# Shaping a minibinder against a putative endonuclease 4

We start with a 79-residue minibinder that pairs its strands with those of its target, a putative endonuclease 4 from Bacillaceae.

Target sequence: MFIGSHVSIRDGYLHAAKTAHQLGATAFQFFPKNPRSINVKDFDYTDARECSNFCLKHNIVSIAHAPYPTKLISDNEVSKEKMIKSIINDLEIVEACGSIGVVVHFGATSQLEPLEGYRKMIDLLNDVLSIWDGDAKILIENNAGTQNDMGITSELLLMKEWVND

Starting binder: RRIRFTVLGLDIEVEDFPGLDFDDDGTTTFWVIIPLDNGGGSPEYLILRVRATYDDDDDDDDPTIVVNIIVAFDADSRR

In silico complex, binder last:
């Protein structure tokens, strides 16, 4: 069982891993790039590899969180293409860091019927997964506010079956 | 200080460590990552985000605990 908190990458990916280790954590969560932007980051690959090697050596795991503007539902093809590129960039960064994957939240469905919203999210996930062939994963967080929200967990498991198809 | 909760039939207890800092609202957020044995594929994990909030600085009240379950999607899961 691995336990940890958020750590800033302000001073680099390796520094983030070292900070988690110094705090006695066995896990950490980080943003792979600016949390307020979906712009593609040209990241320091050497620093990311050093982070990966440090985590392997010290038995530390990590997960990332996509920038807050990241959405699985897009209104048009231009926004969808930008979103796919941003998510692929996140996956490239976290793969280089040796991370499990990057967390993305469900988009808002205020303009759509719920089933149409899920279908659009699945379509975008499939588009990303058709391009991405690395080991890093897309991680989806349920929308639960409680410890035992079985309904939301069942929705995520159903989505996983649809993506697999 | 200890944070205890049950999720998916698992009893989880986290003891205080330096990374469990509380913010100004009395909330700490942390992640629990549990490796799962899947016998031949890429490693699978149960990933939980835990948010614990204490109204006061006193330990005699039970905290409000919110647990989010994080589900993995990857190319290998398409098989």
């Amino acid at each position: 069982m691995f336990i940890g908190s958020h750590v800033s990458i302000r001073d680099g990916y390796l520094h983030a891993a070292k900070t988690a280790h110094q705090l006695g954590a066995t896990a950490f969560q980080f943003f792979p790039k600016n949390p307020r932007s979906i712009n593609v980051k040209d990241f320091d690959y050497t620093d990311a590899r050093e982070c990966s090697n440090f985590c392997l050596k010290h038995n530390i795991v990590s997960i990332a969180h996509a920038p807050y503007p990241t959405k699985l539902i897009s209104d048009n093809e231009v926004s969808k293409e930008k979103m796919i590129k941003s998510i692929i960039n996140d996956l490239e960064i976290v793969e280089a860091c040796g991370s499990i994957g990057v967390v993305v939240h469900f988009g808002a469905t205020s303009q759509l019927e719920p089933l149409e919203g899920y279908r659009k999210m699945i379509d975008l996930l499939n588009d990303v997964l058709s391009i991405w062939d690395g080991d890093a994963k897309i991680l989806i967080e349920n929308n639960a506010g409680t410890q035992n929200d079985m309904g939301i967990t069942s929705e995520l498991l159903l989505m996983k079956e649809w993506v697999n198809d | 200080r200890r944070i205890r909760f049950t999720v998916l039939g698992l009893d989880i207890e986290v003891e205080d460590f330096p990374g469990l800092d509380f913010d100004d609202d009395g909330t700490t957020t942390f992640w629990v990552i549990i490796p799962l044995d899947n016998g031949g594929g890429s490693p699978e994990y149960l990933i939980l985000r835990v948010r614990a909030t204490y109204d006061d600085d006193d330990d005699d009240d039970d905290p409000t605990i919110v647990v989010n379950i994080i589900v993995a999607f990857d190319a290998d899961s398409r098989r």

Binder strand 3 forms backbone hydrogen bonds with the target's Phe2 and Gly4, while strand 5 and the following loop do so along the target's Ile138 to Asn142. Nonpolar side chains meet between these seams, and the binder's Arg49 and Asp74 form salt bridges with the target's Glu141 and Lys137.

Every structure and binding effect here, however plausible, is computed rather than measured. Each candidate carries swaps in the binder and is compared with the best design so far, the template.

## 1. E44D

With E44D, predicted affinity holds steady. The binder's loop residue Glu44 only grazes target Lys137, whereas the shorter Asp forms a salt bridge with it. Binder Pro43 loses its backbone hydrogen bond to that lysine, so the gain may be cancelled. The template stays.

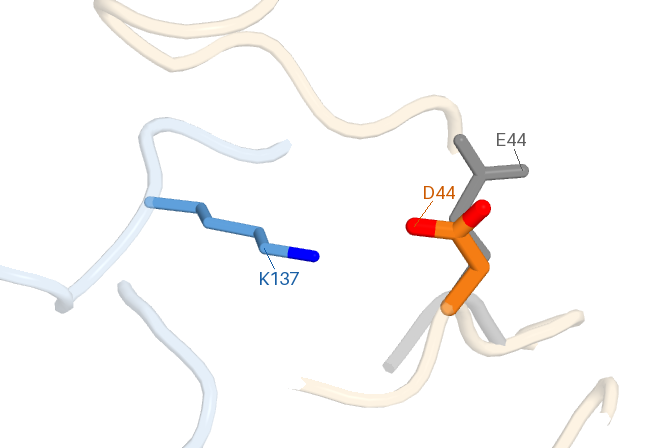
E44D beside target Lys137, with the old side chain gray, the new one orange and target residues blue. Throughout, dashed lines are the polar contacts of just the one model drawn; the description keeps to bonds found in a majority of the models.

## 2. V14N and V32M

Swapping in V14N and V32M leaves the modelled interface no better or worse. In strand 2, polar Asn14 gives up valine's contact with target Ile3, and in strand 3, Met32 only skims target Met1. The binder's Ile12 reaches Ile3 instead, perhaps compensating. Neither swap is kept.

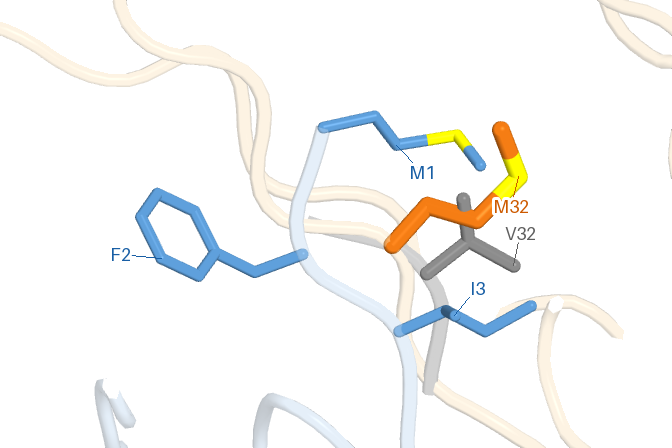
V32M with target Met1, Phe2 and Ile3.

## 3. F5N and I69N

F5N with I69N makes a poorer predicted binder, and its placement is too uncertain to read contacts from. In the template, Phe5 in strand 1 has no stable target contact, and Ile69 in strand 5 bonds to target Asn142 through its backbone. Making both polar might unsettle the binder's sheet, but we cannot separate their effects. The template stands.

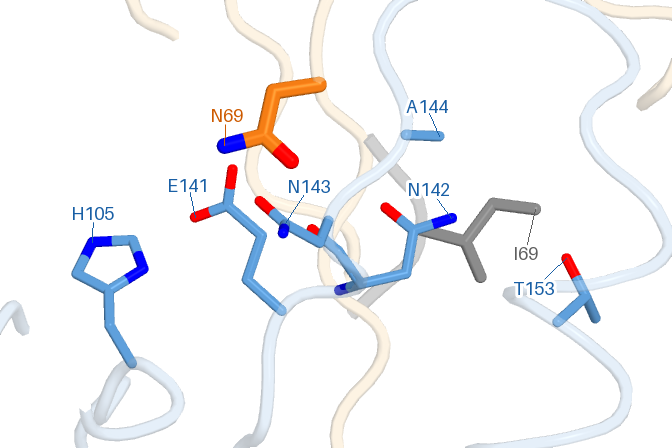
I69N laid onto the earlier pose, near target Glu141, Asn142 and Asn143.

## 4. P35M

P35M is computed to be neutral. In strand 3, methionine rests against target Phe2 just as proline does, suggesting either nonpolar side chain serves. Some contacts with target Lys137 and Asn164 lapse, and we keep proline.

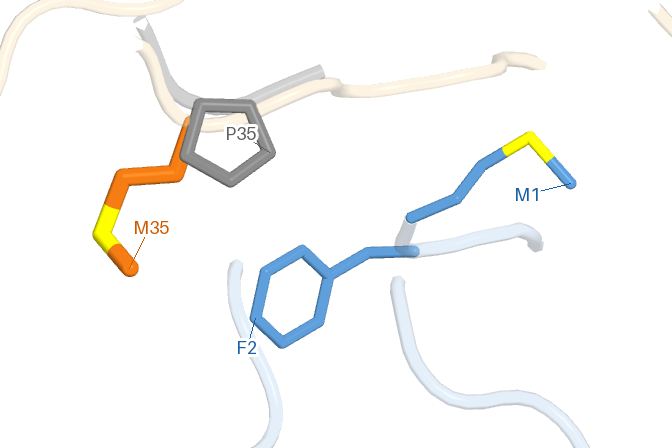
P35M beside target Met1 and Phe2.

## 5. P18Q

Predicted affinity is essentially unchanged by P18Q. Either residue in this loop merely brushes target Leu23, so its identity probably matters little. Binder Ile69 loses its backbone pairing with target Asn142 at no evident cost. The swap is dropped.

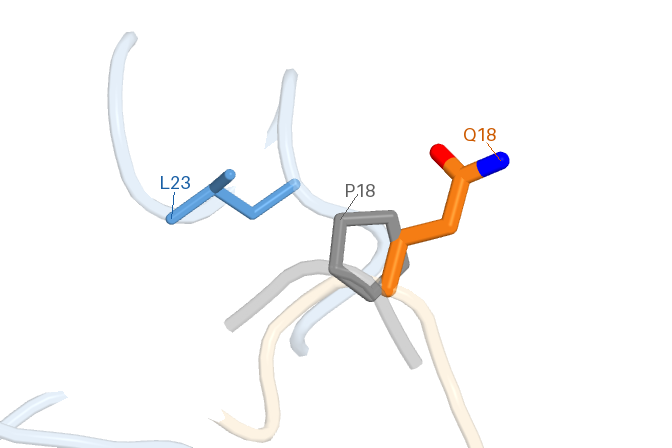
P18Q near target Leu23.

## 6. G19S

G19S gives an equally good predicted binder. The loop trades glycine's backbone hydrogen bond to target Ser5 for serine's contact with target Leu23, apparently an even exchange. Glycine stays.

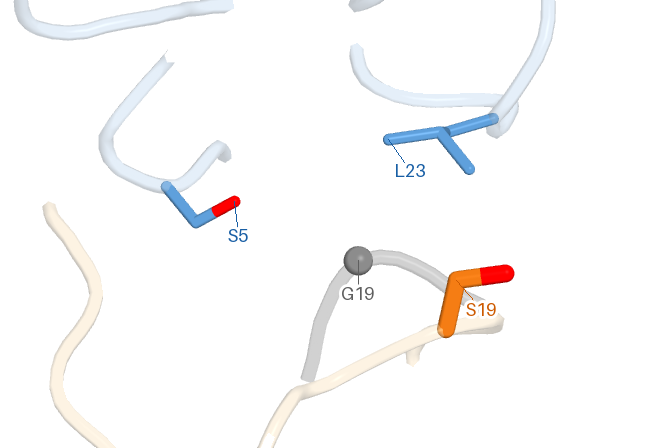
G19S with target Ser5 and Leu23.

## 7. A72D

With A72D, the modelled interface improves. Ala72 in strand 5 already lies against target Lys137; aspartate keeps that contact and adds a salt bridge, though the backbone bond to target Lys160 goes. Next door, binder Phe73 leaves target Met159 and gains the helical residues Ile122 and Leu129. Charge pairing and a reseated ring plausibly both contribute. This becomes the template.

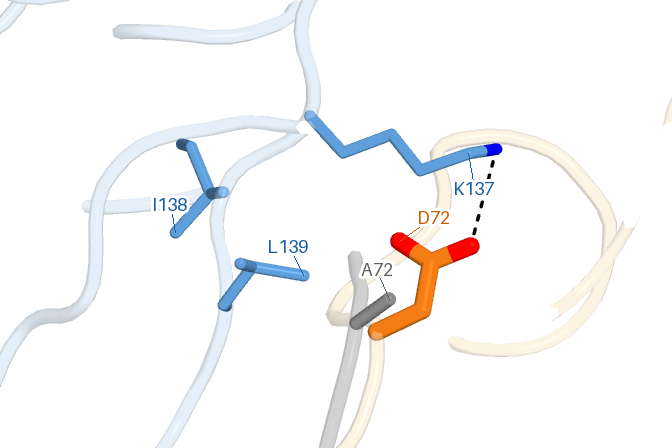
A72D beside target Lys137, Ile138 and Leu139.

## 8. W31Y and I69F

Together, W31Y and I69F leave predicted affinity level. In strand 3, the smaller Tyr31 loses tryptophan's contact with target His6 but hydrogen-bonds to target Gln29. Phe69 restores the backbone pairing with target Asn142, which this template lacks. The whole binder also shifts, making either swap hard to judge, and neither is retained.

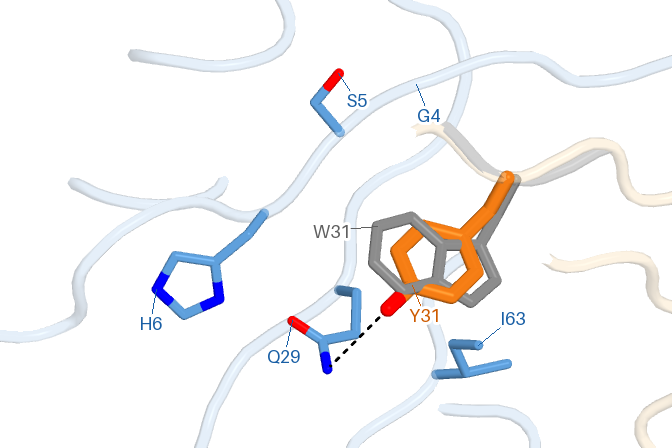
W31Y among target Gly4, Ser5, His6, Gln29 and Ile63.

## 9. F30M

F30M is computed to be favorable. Phe30 in strand 3 makes only glancing contact, while methionine settles against target Ile3. The binder's Val14 also gains target Met1, and its Phe17 gains target Leu23 and Gly24. A flexible chain may fit this nonpolar patch better than a rigid ring. We carry Met30 forward.

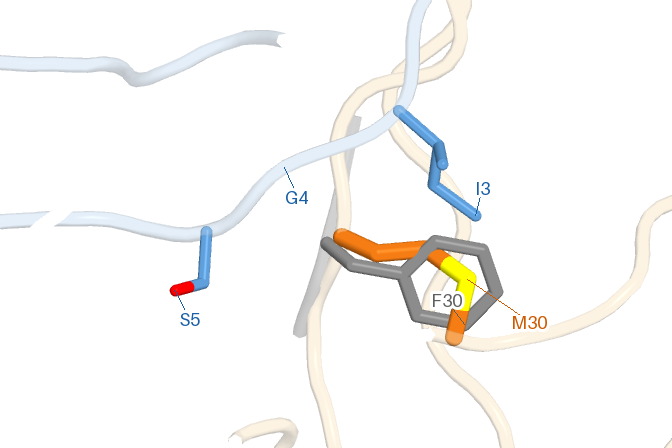
F30M beside target Ile3, Gly4 and Ser5.

## 10. D76Q

D76Q makes no appreciable difference to predicted binding. Neither side chain at this loop position holds a contact with the target, so removing the charge alone seems to offer little. The template is unchanged.

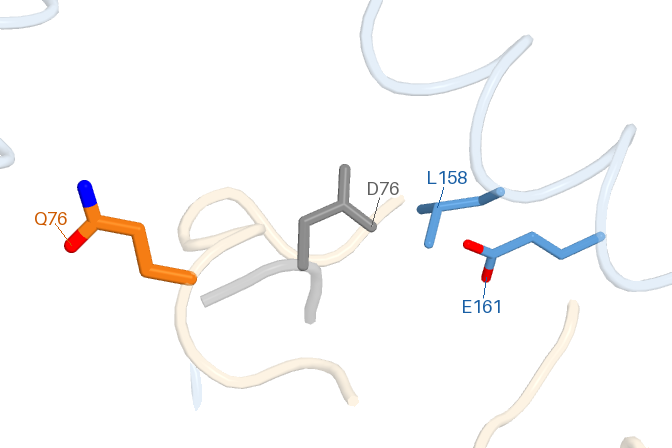
D76Q with target Leu158 and Glu161.

## 11. V71T and D76K

Predicted affinity is higher with V71T and D76K. In strand 5, threonine keeps valine's branched shape and its backbone pairing with target Ile140, while Lys76, like aspartate, finds no lasting partner. Binder Ile47 gains target Ile100, but the contacts hardly explain the result or credit either swap. Both enter the template.

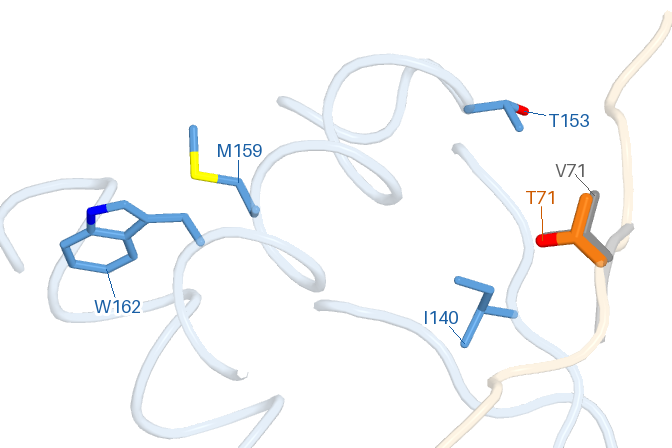
V71T with target Ile140, Thr153, Met159 and Trp162.

## 12. W31Y

When W31Y comes alone, the modelled interface deteriorates. Tyrosine keeps the backbone pairing with target Gly4 and bonds to target Gln29, but leaves target His6; binder Ile47 also loses target Ile100. Tryptophan's broader ring probably fills this site better, a difference that the second swap or shifted pose may have masked in candidate 8. Trp31 stays.

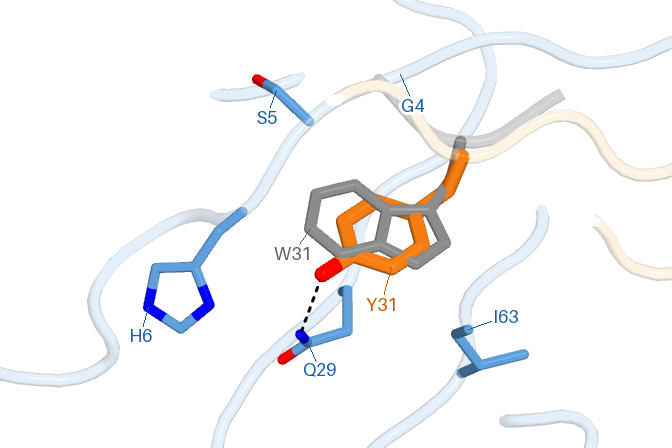
W31Y among target Gly4, Ser5, His6, Gln29 and Ile63.

## 13. W31Y and D72A

Combining W31Y with D72A gives a far poorer predicted binder. Ala72 cannot form the salt bridge with target Lys137, and the binder's Met30 and Val32 lose target Ile3. Tyr31 does reach target His6 here, so that contact alone is apparently not enough. The drop exceeds that of W31Y alone, consistent with Asp72 helping. We keep the template.

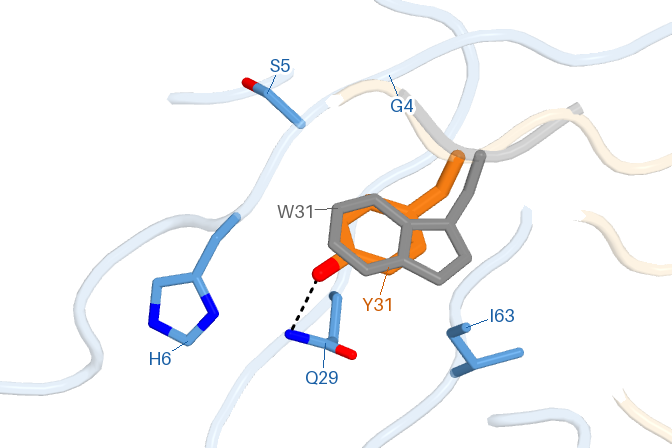
W31Y with target Gly4, Ser5, His6, Gln29 and Ile63.

## 14. M30F and W31Y

For M30F with W31Y, predicted affinity is lower. Phe30 again scarcely reaches target Ile3, Tyr31 misses target His6, and binder Phe17 loses target Leu23, Gly24 and Ala25. This largely reverses the packing gained in candidate 9, though W31Y alone also carries a penalty. Both swaps are discarded.

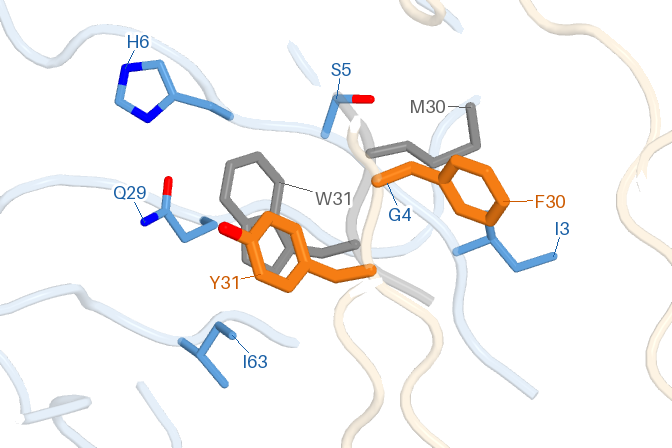
M30F and W31Y with target Ile3, Gly4, Ser5, His6, Gln29 and Ile63.

## 15. N68A, I70K, D72N and A75L

The set N68A, I70K, D72N and A75L is computed to be strongly unfavorable. Along strand 5, Ala68 loses hydrogen bonds to target Glu141 and Asn142, and Asn72 loses the salt bridge with target Lys137. Lys70 pairs with Glu141 but abandons target Val103 and Leu139.

In the loop, Leu75 gains target Leu129, Ile138 and Val163, evidently without making up the losses. Putting a charge at a nonpolar site is a plausible cause, though no swap is isolated. None is kept.

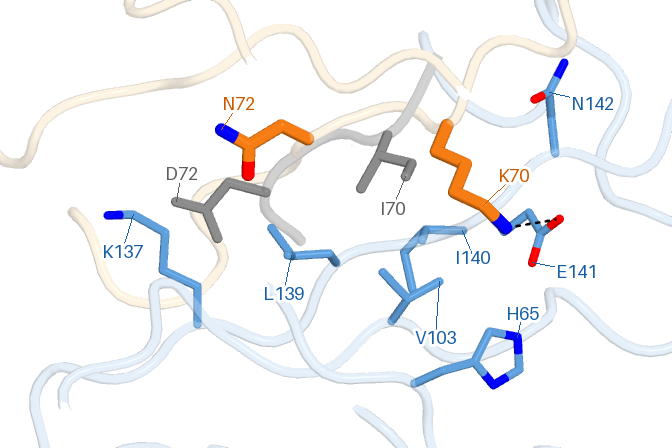
I70K and D72N with target Val103, Lys137, Leu139 and Glu141.

## 16. R1G, D16L, R49K and D60T

With R1G, D16L, R49K and D60T, we get a better predicted binder. In strand 4, Lys49 preserves arginine's salt bridge with target Glu141. The other swaps lie in loops, where positions 1 and 60 stay clear of the target and Leu16, like aspartate, only grazes target Ile3.

The new contacts appear elsewhere: binder Ile69 meets target Ala144, and binder Thr71 hydrogen-bonds to target Asn142. Strand 5 may sit better, but no single swap can claim the credit. All four join the template.

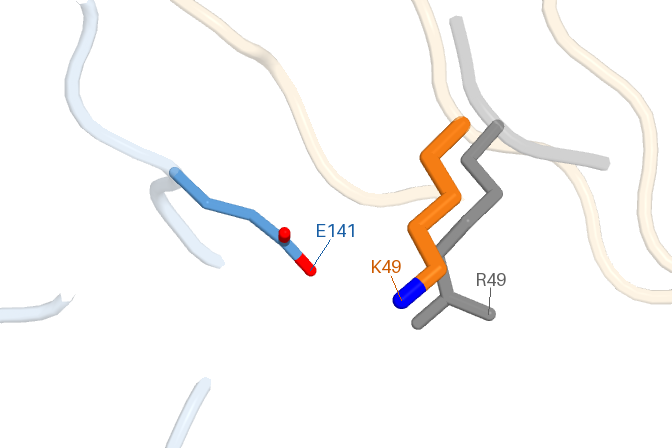
R49K beside target Glu141.

## 17. N68H and D72N

The modelled interface holds its ground with N68H and D72N. His68 trades the hydrogen bond with target Glu141 for contact with target Ala144, while Asn72 stays against target Lys137 without a salt bridge. That bridge therefore looks dispensable in this combination, although the contacts do not show what compensates. The template remains.

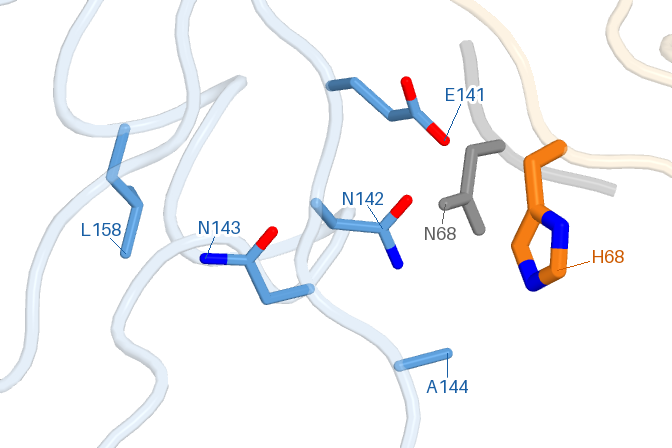
N68H near target Glu141, Asn142 and Ala144.

## 18. P63S and I70Y

Predicted affinity is much lower with P63S and I70Y. Loop position 63 makes no persistent target contact either way. Tyr70 touches the same target residues as isoleucine, Val103, Leu139 and Glu141, but binder Phe73 loses target Ile122, Leu129 and Ile138. The bulkier ring may displace the strand, although losing proline could also alter the fold. Neither swap is adopted.

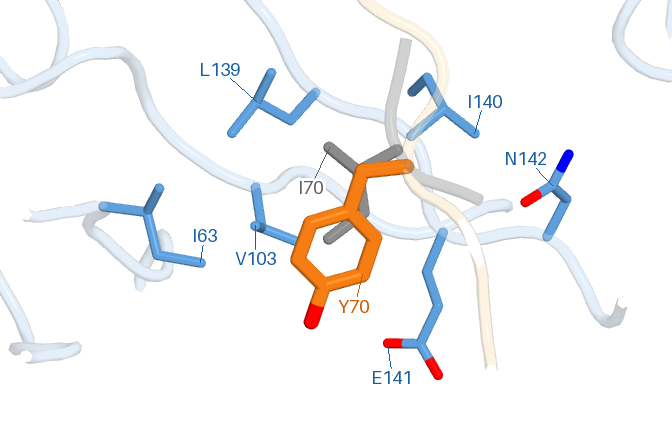
I70Y with target Ile63, Val103, Leu139 and Glu141.

## The resulting design

The best design is candidate 16, a far better predicted binder than the start, with a confidently modelled interface. It carries R1G, D16L, F30M, R49K, D60T, V71T, A72D and D76K.

Final binder: GRIRFTVLGLDIEVELFPGLDFDDDGTTTMWVIIPLDNGGGSPEYLILKVRATYDDDDDTDDPTIVVNIITDFDAKSRR

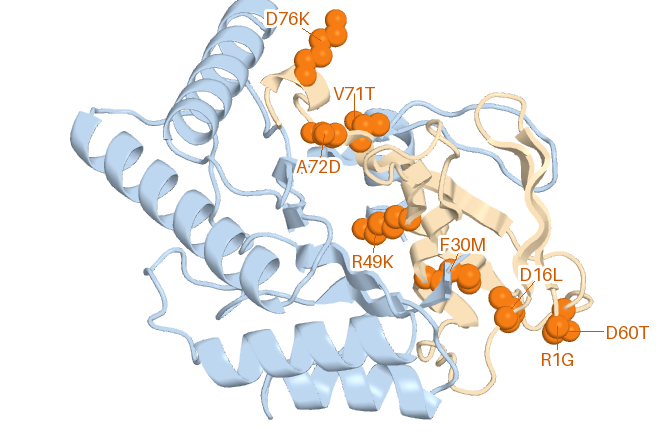
The whole final complex, with the target pale blue, the binder pale orange and side chains that differ from the start as orange spheres.

## What this target wants from a binder

The predictions favor backbone pairing along both target strands, with closely fitted nonpolar side chains. At binder position 31 they favor broad tryptophan against target Ser5, His6, Gln29 and Ile63, and at 30, flexible methionine against target Ile3. The binder's Val14, Phe17, Ile33 and Ile47 complete this surface.

At the other seam, the favored designs keep compact Ile70 against target Val103 and Leu139, and aromatic Phe73 against the target helix bearing Ile122 and Leu129. They also match charges, with a basic residue at binder position 49 facing target Glu141 and aspartate at 72 facing target Lys137, though asparagine is tolerated there in one combination.

The predictions argue against tyrosine at 31, phenylalanine at 30 and alanine at 72. Lysine or tyrosine at 70 and asparagine at 5 and 69 also deserve caution, although each appears only alongside other swaps. A new salt bridge does not guarantee higher predicted affinity, so judge each swap by the packing around it as well.